# Side-chain swaps in a nanobody against a phage tail terminator-like protein

A methionine on a loop of the target, a phage tail terminator-like protein from Snodgrassella, lay against several side chains of the starting nanobody. The rest of the site spanned neighboring loops and strands that carried both hydrophobic and basic residues. All structures and binding effects were computed rather than measured, and they may be mistaken.

Target sequence: MLFNHISNALEQRLAALPNAPPVYYDNQVPEIPPKGAFFIAKNLPKPTIIDTLDATEIYSGIFSINVYTPAGTGRAMAENYADALHGFFFNKRFNGLLTSTVSCSQGMTTATHYMVNVSIRYQTITE

Starting nanobody: QVQLQESGGGLVQAGGSLRLSCAASGQTFDLDYMGWFRQAPGKEREFVALIILPFGFTYYADSVQGRFTISRDNAETTVYLQMNSLKPEDTAVYYCAASDPFGFFGYEDAQYWGQGTQVTVSS

Predicted starting complex, target first:
Amino acid sequence: MLFNHISNALEQRLAALPNAPPVYYDNQVPEIPPKGAFFIAKNLPKPTIIDTLDATEIYSGIFSINVYTPAGTGRAMAENYADALHGFFFNKRFNGLLTSTVSCSQGMTTATHYMVNVSIRYQTITE
Amino acid sequence: QVQLQESGGGLVQAGGSLRLSCAASGQTFDLDYMGWFRQAPGKEREFVALIILPFGFTYYADSVQGRFTISRDNAETTVYLQMNSLKPEDTAVYYCAASDPFGFFGYEDAQYWGQGTQVTVSS
Repeated sequence: MLFNHISNALEQRLAALPNAPPVYYDNQVPEIPPKGAFFIAKNLPKPTIIDTLDATEIYSGIFSINVYTPAGTGRAMAENYADALHGFFFNKRFNGLLTSTVSCSQGMTTATHYMVNVSIRYQTITE
Repeated sequence: QVQLQESGGGLVQAGGSLRLSCAASGQTFDLDYMGWFRQAPGKEREFVALIILPFGFTYYADSVQGRFTISRDNAETTVYLQMNSLKPEDTAVYYCAASDPFGFFGYEDAQYWGQGTQVTVSS
């Protein structure tokens, strides 16, 4: 399984999330932060390759999603997005990946946005 | 492999100002989370400030809100902490930190730490 496939699989699944706000990846981020809700998503591969009993290589990493919501809407909107991401990725198998655990950070308030990070651990699977 | 080097600490009178710098070198391309922690003698290390790329959003501990400002160089491997209206309780060793989301949000320790710079605020 190639690294391009891993990023594409994660991004394609995220793009299928119902009622998601605009999602931006890596070099596709606008110059000025959107005023409404949006996600910034980034694949963070771990450098470790794990051999199994069958000498199968396993690639793993973190799919990191920063959930931004407008200041003044409170934390409820960001928590609702985090809950949706949890249900959509927790212990799921798709396109040769297992997305296992989903963690959500405490919230952070900036001048214009409220933000939580949702981190999704993934690994490749055979078959 | 990332190395972080703090500078700018020192002795200052209460009400004064200092500017700390943190230069990052090495493989810095995935470090979207950079910030500052501090540790006073006999106390646990505590969060001070965080800056998050790509937009440069900032977040501060309540104890420093309105007095401290974190910023990052547009050429991007140096983070600054402007500390104004300093109080004796701000006396601590200040550490620069950089990490992925897991380290910074308390799931794991930050991946990279500087060696620290002493700030002493006298009354």

Positions are numbered sequentially along each chain, not by an antibody scheme. Every swap was made in the nanobody, on the best design so far.

Round 1. I52E replaced a CDR2 isoleucine that packed on that methionine, target M108. In silico, the swap lowered affinity. No reliable pose emerged, but a carboxylate is probably a poor neighbor for a nonpolar side chain.

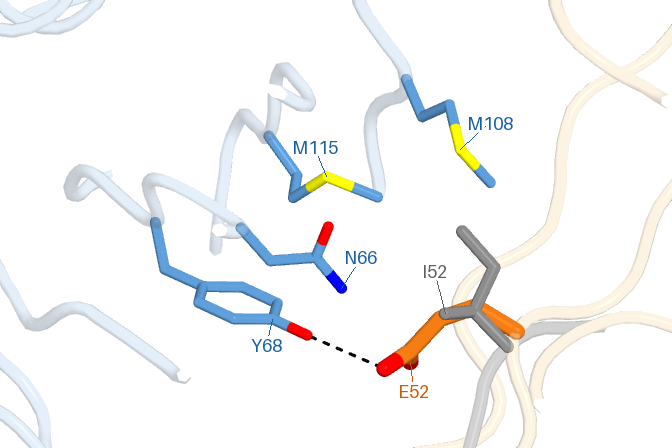
I52E near target N66, Y68, M108 and M115, with the old side chain gray, the new one orange and target residues blue. Throughout, dashed lines are the polar contacts of just the one model drawn; the discussion ignores those that don't recur across predictions.

Round 2. L50D+F105A changed a CDR2 leucine resting on target M108 and a CDR3 phenylalanine that touched target S105, M108 and N117. Benchmarked against the best design so far, the variant ranked far lower for predicted binding. Its placement was uncertain. Both swaps removed hydrophobic cover from M108, a plausible cause, although their effects could not be separated.

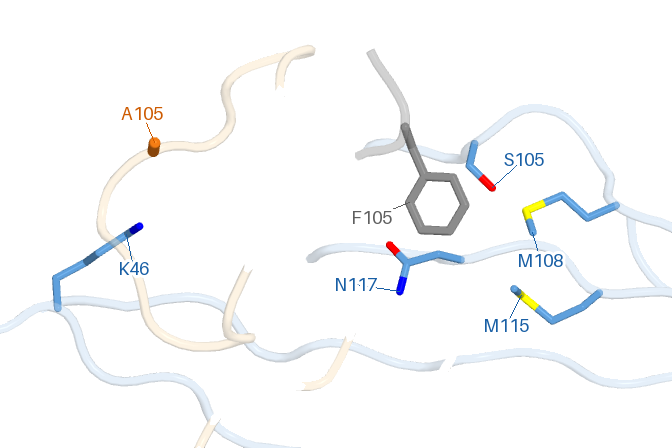
F105A laid onto the earlier design's pose, near target S105, M108 and N117.

Round 3. D32E+L50I altered a CDR1 salt bridge to target K42 and the leucine on target M108. With these swaps, computed binding came out about equal, and neither was retained. E32 kept the salt bridge, while I50 only grazed M108. Preserving charge and hydrophobic character apparently made the pair tolerable.

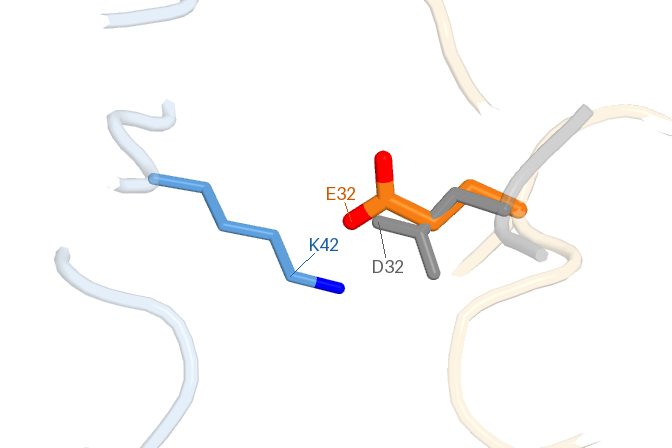
D32E beside target K42.

Round 4. F57Y added a hydroxyl to a CDR2 ring that lay against target P33, Y68, T110 and H113. In silico, affinity fell. The variant could not be placed with confidence; the hydroxyl may have been awkward to accommodate among those residues.

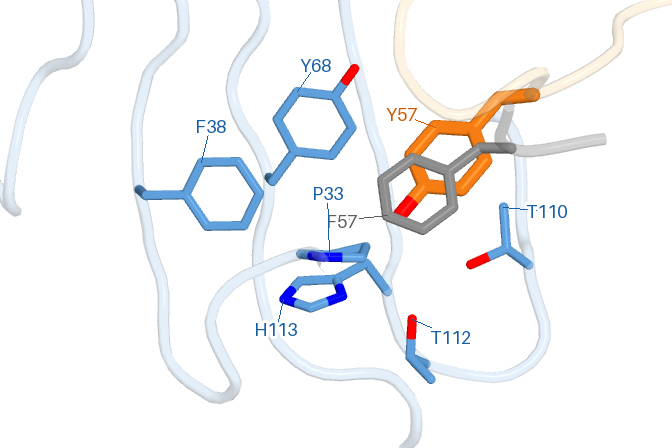
F57Y among target P33, Y68, T110 and H113.

Round 5. F55I exchanged the CDR2 ring that contacted target V29, P30, I32, P33, F38 and I40. The variant ranked far below the best design so far for predicted binding. No dependable pose was obtained. A smaller, branched side chain probably could not span this broad hydrophobic patch.

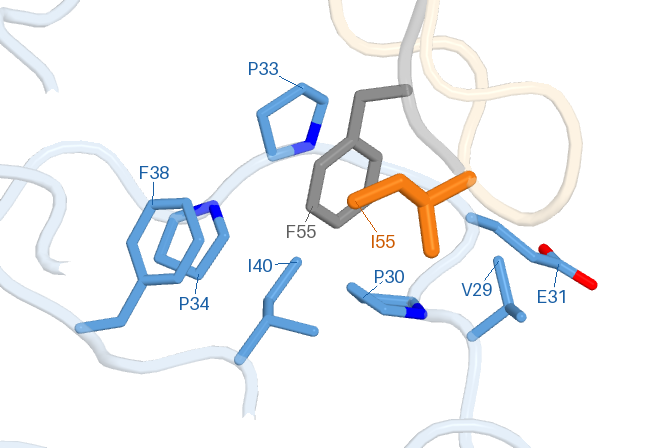
F55I near target V29, P30, P33, F38 and I40.

Round 6. D32R reversed the charge of the aspartate paired with target K42. With D32R, modelled binding came out much weaker. The pose was unresolved, but replacing a salt bridge with two facing positive charges was the likely cause.

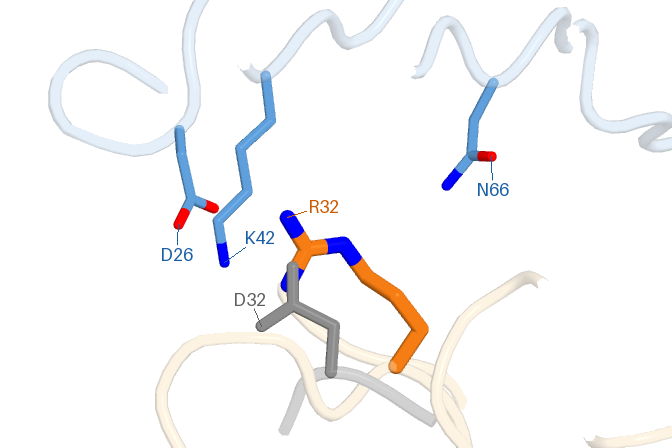
D32R near target D26, K42 and N66.

Round 7. D100S+P101G changed two CDR3 residues: the aspartate brushed target L44, K46 and I62, and the proline packed on target N117. In silico, the pair raised affinity greatly, and both swaps were carried forward. Each new residue only skimmed target L44, but the pose shifted. Nanobody D30 gained a backbone hydrogen bond to target K42, although it also neared the like-charged target D26, and nanobody I52 reached target M115. Nanobody Y33, L50 and F102 lost contacts with target N66, M108 and I62, respectively. A smaller, more flexible loop may have seated better, but neither swap was tested alone.

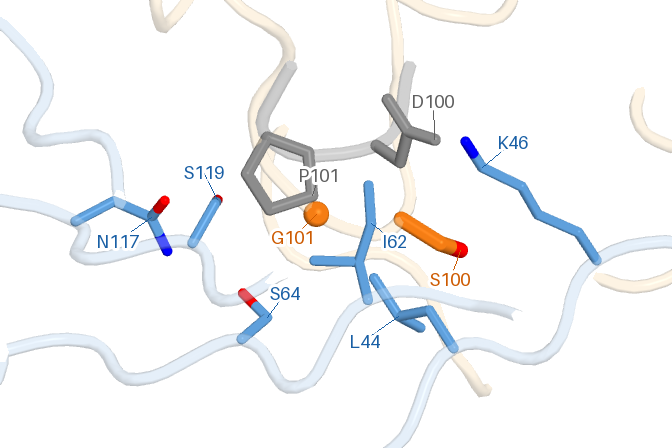
D100S+P101G near target L44, K46, I62 and N117.

Round 8. Y107P replaced a CDR3 tyrosine that now packed on target Q106 and M108. Against the new best design, the variant ranked far lower for predicted binding. Proline made no lasting target contact, and nanobody L50 and F105 moved onto M108 without making up the loss. Removing the ring and constraining the backbone probably both mattered.

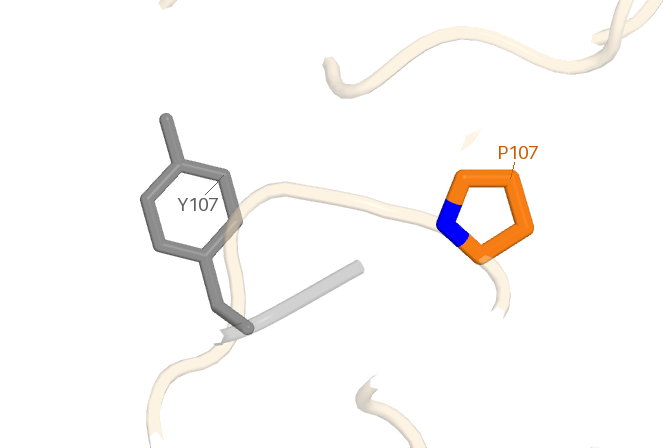
Y107P, with the old binder laid onto the new pose and no target residue close enough to draw.

Round 9. F102R replaced a CDR3 ring that packed on target M108, M115 and N117, at a position whose backbone hydrogen-bonded to target S119. With F102R, computed binding came out much weaker. The arginine rested on S119 and approached target R121. Lost packing on the two methionines, together with charge repulsion, likely explained the drop.

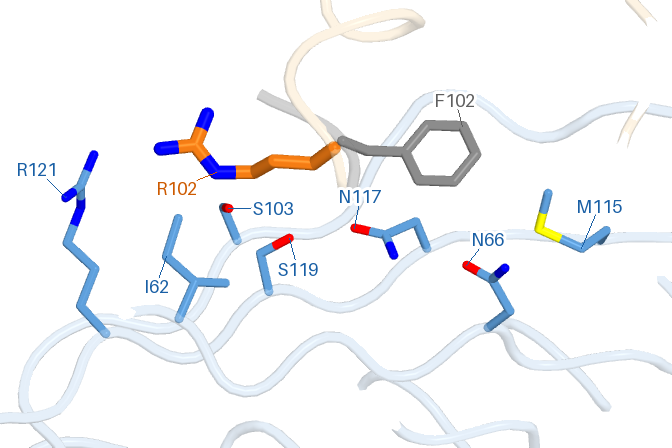
F102R near target M115, N117, S119 and R121.

Round 10. P54I exchanged a CDR2 proline that touched target V29. In silico, affinity dropped sharply. Isoleucine contacted both V29 and target I40, but nanobody F55 left target P30 and nanobody I52 left target M115. The proline may have held the loop in a shape that positioned its neighbors.

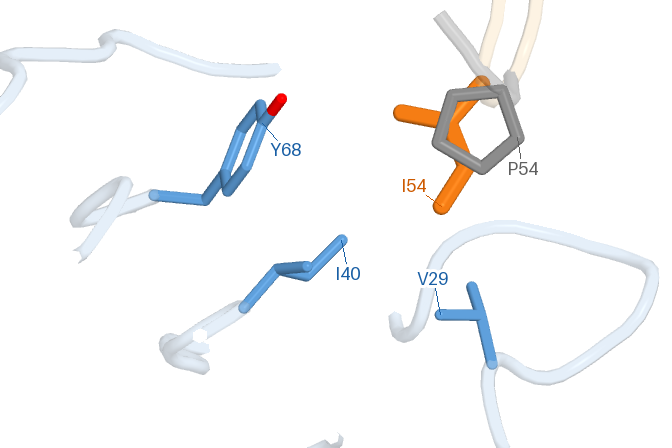
P54I near target V29, I40 and Y68.

Round 11. G106L added a side chain to a CDR3 glycine that lightly touched target S105 and Q106. The variant ranked below the best design so far for predicted binding. Leucine packed on target Q106 and M108, while nanobody Y107 lost M108 and nanobody Y59 lost target T109. The added bulk seemed to displace existing contacts.

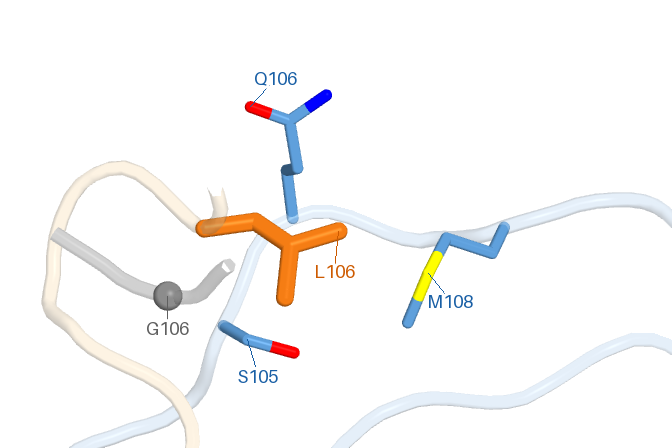
G106L beside target S105, Q106 and M108.

Round 12. F57Y was repeated in the design carrying D100S+P101G, where the ring still lay on target P33, Y68, T110 and H113. This time, modelled binding came out much weaker. Tyrosine kept the first three packing contacts and hydrogen-bonded to target T112 and H113. The contacts alone did not explain the decline, although the new bonds may not have repaid the cost of stripping water from the hydroxyl.

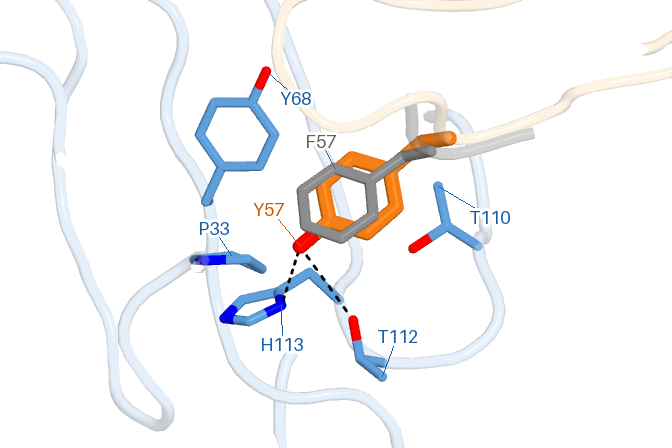
F57Y near target P33, Y68, T110, T112 and H113.

Round 13. P54D put an acid in place of the proline on target V29. In silico, the swap lowered affinity steeply. Aspartate lost V29 and scarcely reached target I40. A charge was ill suited to this nonpolar patch, but the similar result with isoleucine suggested that losing the proline ring was itself costly.

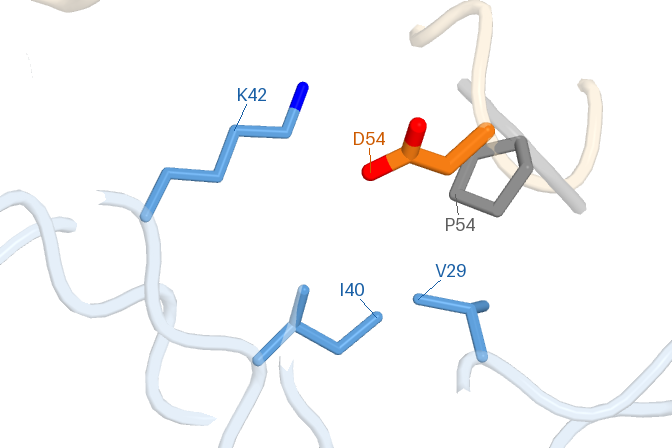
P54D near target V29, I40 and K42.

Round 14. F104I replaced a CDR3 phenylalanine in marginal contact with target R121. The variant ranked about level with the best design so far for predicted binding and was not kept. Isoleucine made no persistent target contact, suggesting that the ring had contributed little.

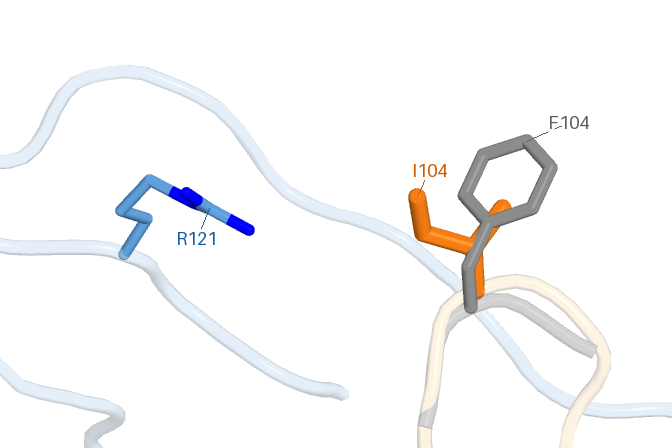
F104I near target R121.

Round 15. F104Q placed a polar amide at the same position, where the ring had grazed target R121. With F104Q, computed binding came out stronger, and the swap was carried forward. Glutamine also lacked a stable target contact, and nanobody P54 lost target V29, so the contacts did not account for the gain. A position facing solvent may have suited glutamine better than either hydrophobic residue.

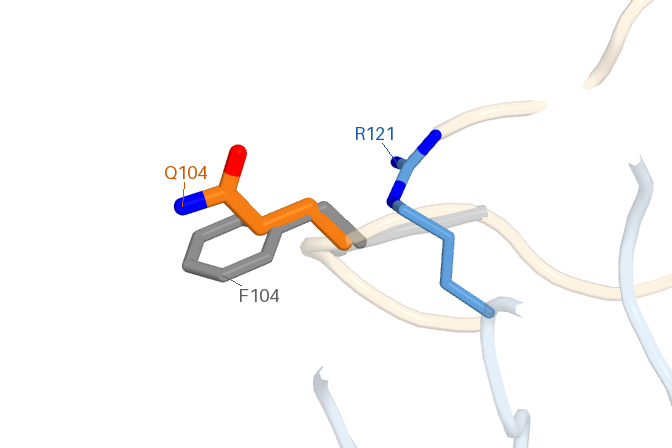
F104Q near target R121.

Round 16. G103F put a ring on a CDR3 glycine that had no consistent target contact. In silico, the swap raised affinity, and it was retained. The ring found no steady partner either, but the pose shifted. Nanobody Y33, L50 and P54 regained target N66, M108 and V29, respectively, while nanobody I52, F55 and F105 each lost a contact. The benefit was probably indirect, arising from a change in loop shape.

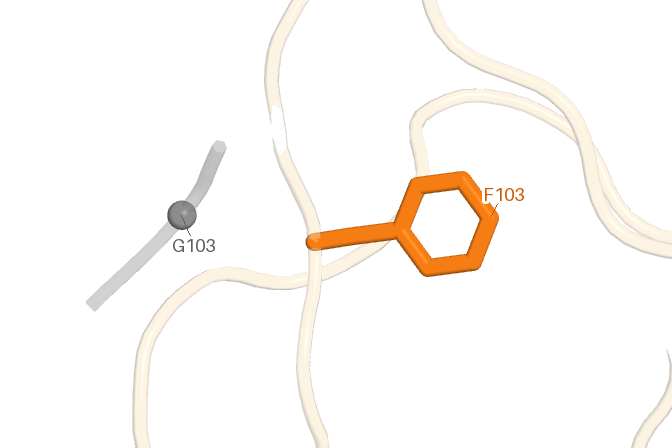
G103F, with the old binder laid onto the new pose and no target residue close enough to draw.

Round 17. D32Q neutralized the aspartate that formed a salt bridge with target K42. The variant ranked far below the best design so far for predicted binding. Glutamine merely packed on K42, and nanobody S100 lost its backbone hydrogen bond to that lysine. Together with the glutamate and arginine variants, this pointed to a need for negative charge.

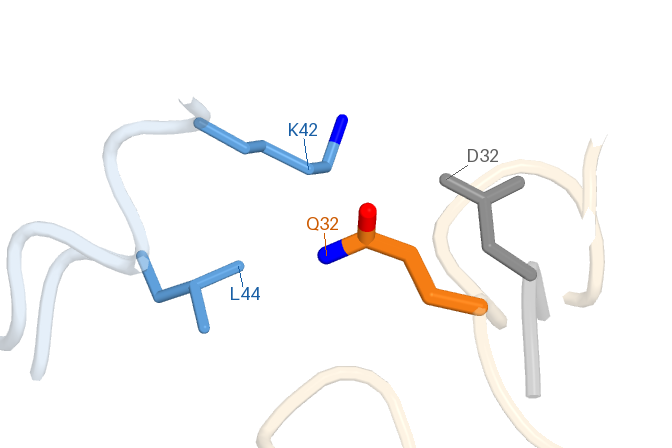
D32Q beside target K42 and L44.

The best design overall carried D100S+P101G+G103F+F104Q. It ranked far above the starting nanobody for predicted binding, and its interface was modelled with confidence.

Final nanobody: QVQLQESGGGLVQAGGSLRLSCAASGQTFDLDYMGWFRQAPGKEREFVALIILPFGFTYYADSVQGRFTISRDNAETTVYLQMNSLKPEDTAVYYCAASSGFFQFGYEDAQYWGQGTQVTVSS

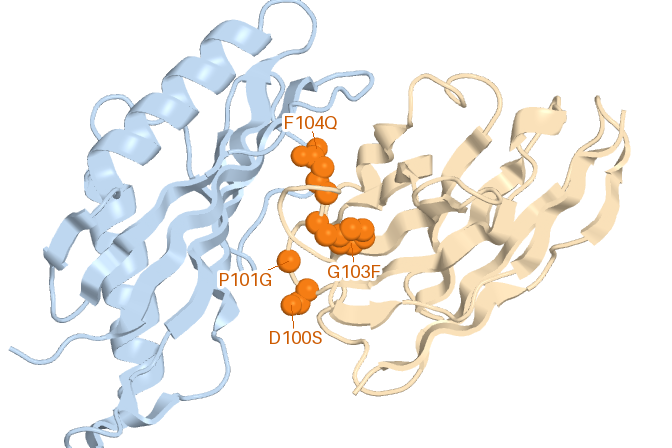
The final complex, with the target pale blue, the nanobody pale orange and the side chains that differ from the start shown as orange spheres.

The predictions favored acids facing the target's basic residues. Nanobody D30 and D32 paired with target K42, and nanobody E108 with target R121, although only position 32 was varied. In CDR2, they favored proline at 54 and phenylalanine at 55 on the hydrophobic patch around target P33, F38 and I40, and phenylalanine over tyrosine at 57. Target M108 was best served by nonpolar or aromatic cover, supplied by nanobody L50, Y59 and F102.

In CDR3, the predictions favored the small pair S100 and G101, phenylalanine at 103 and glycine at 106. Polar Q104 ended up hydrogen-bonded to the backbone of target Q106, and nanobody Y107 both packed and hydrogen-bonded along the target strands at S103, N117 and S119. The swaps to avoid were those that placed an acid against hydrophobic target residues, put a positive charge near target K42 or R121, removed a well-packed ring, or added contacts at the expense of neighboring ones.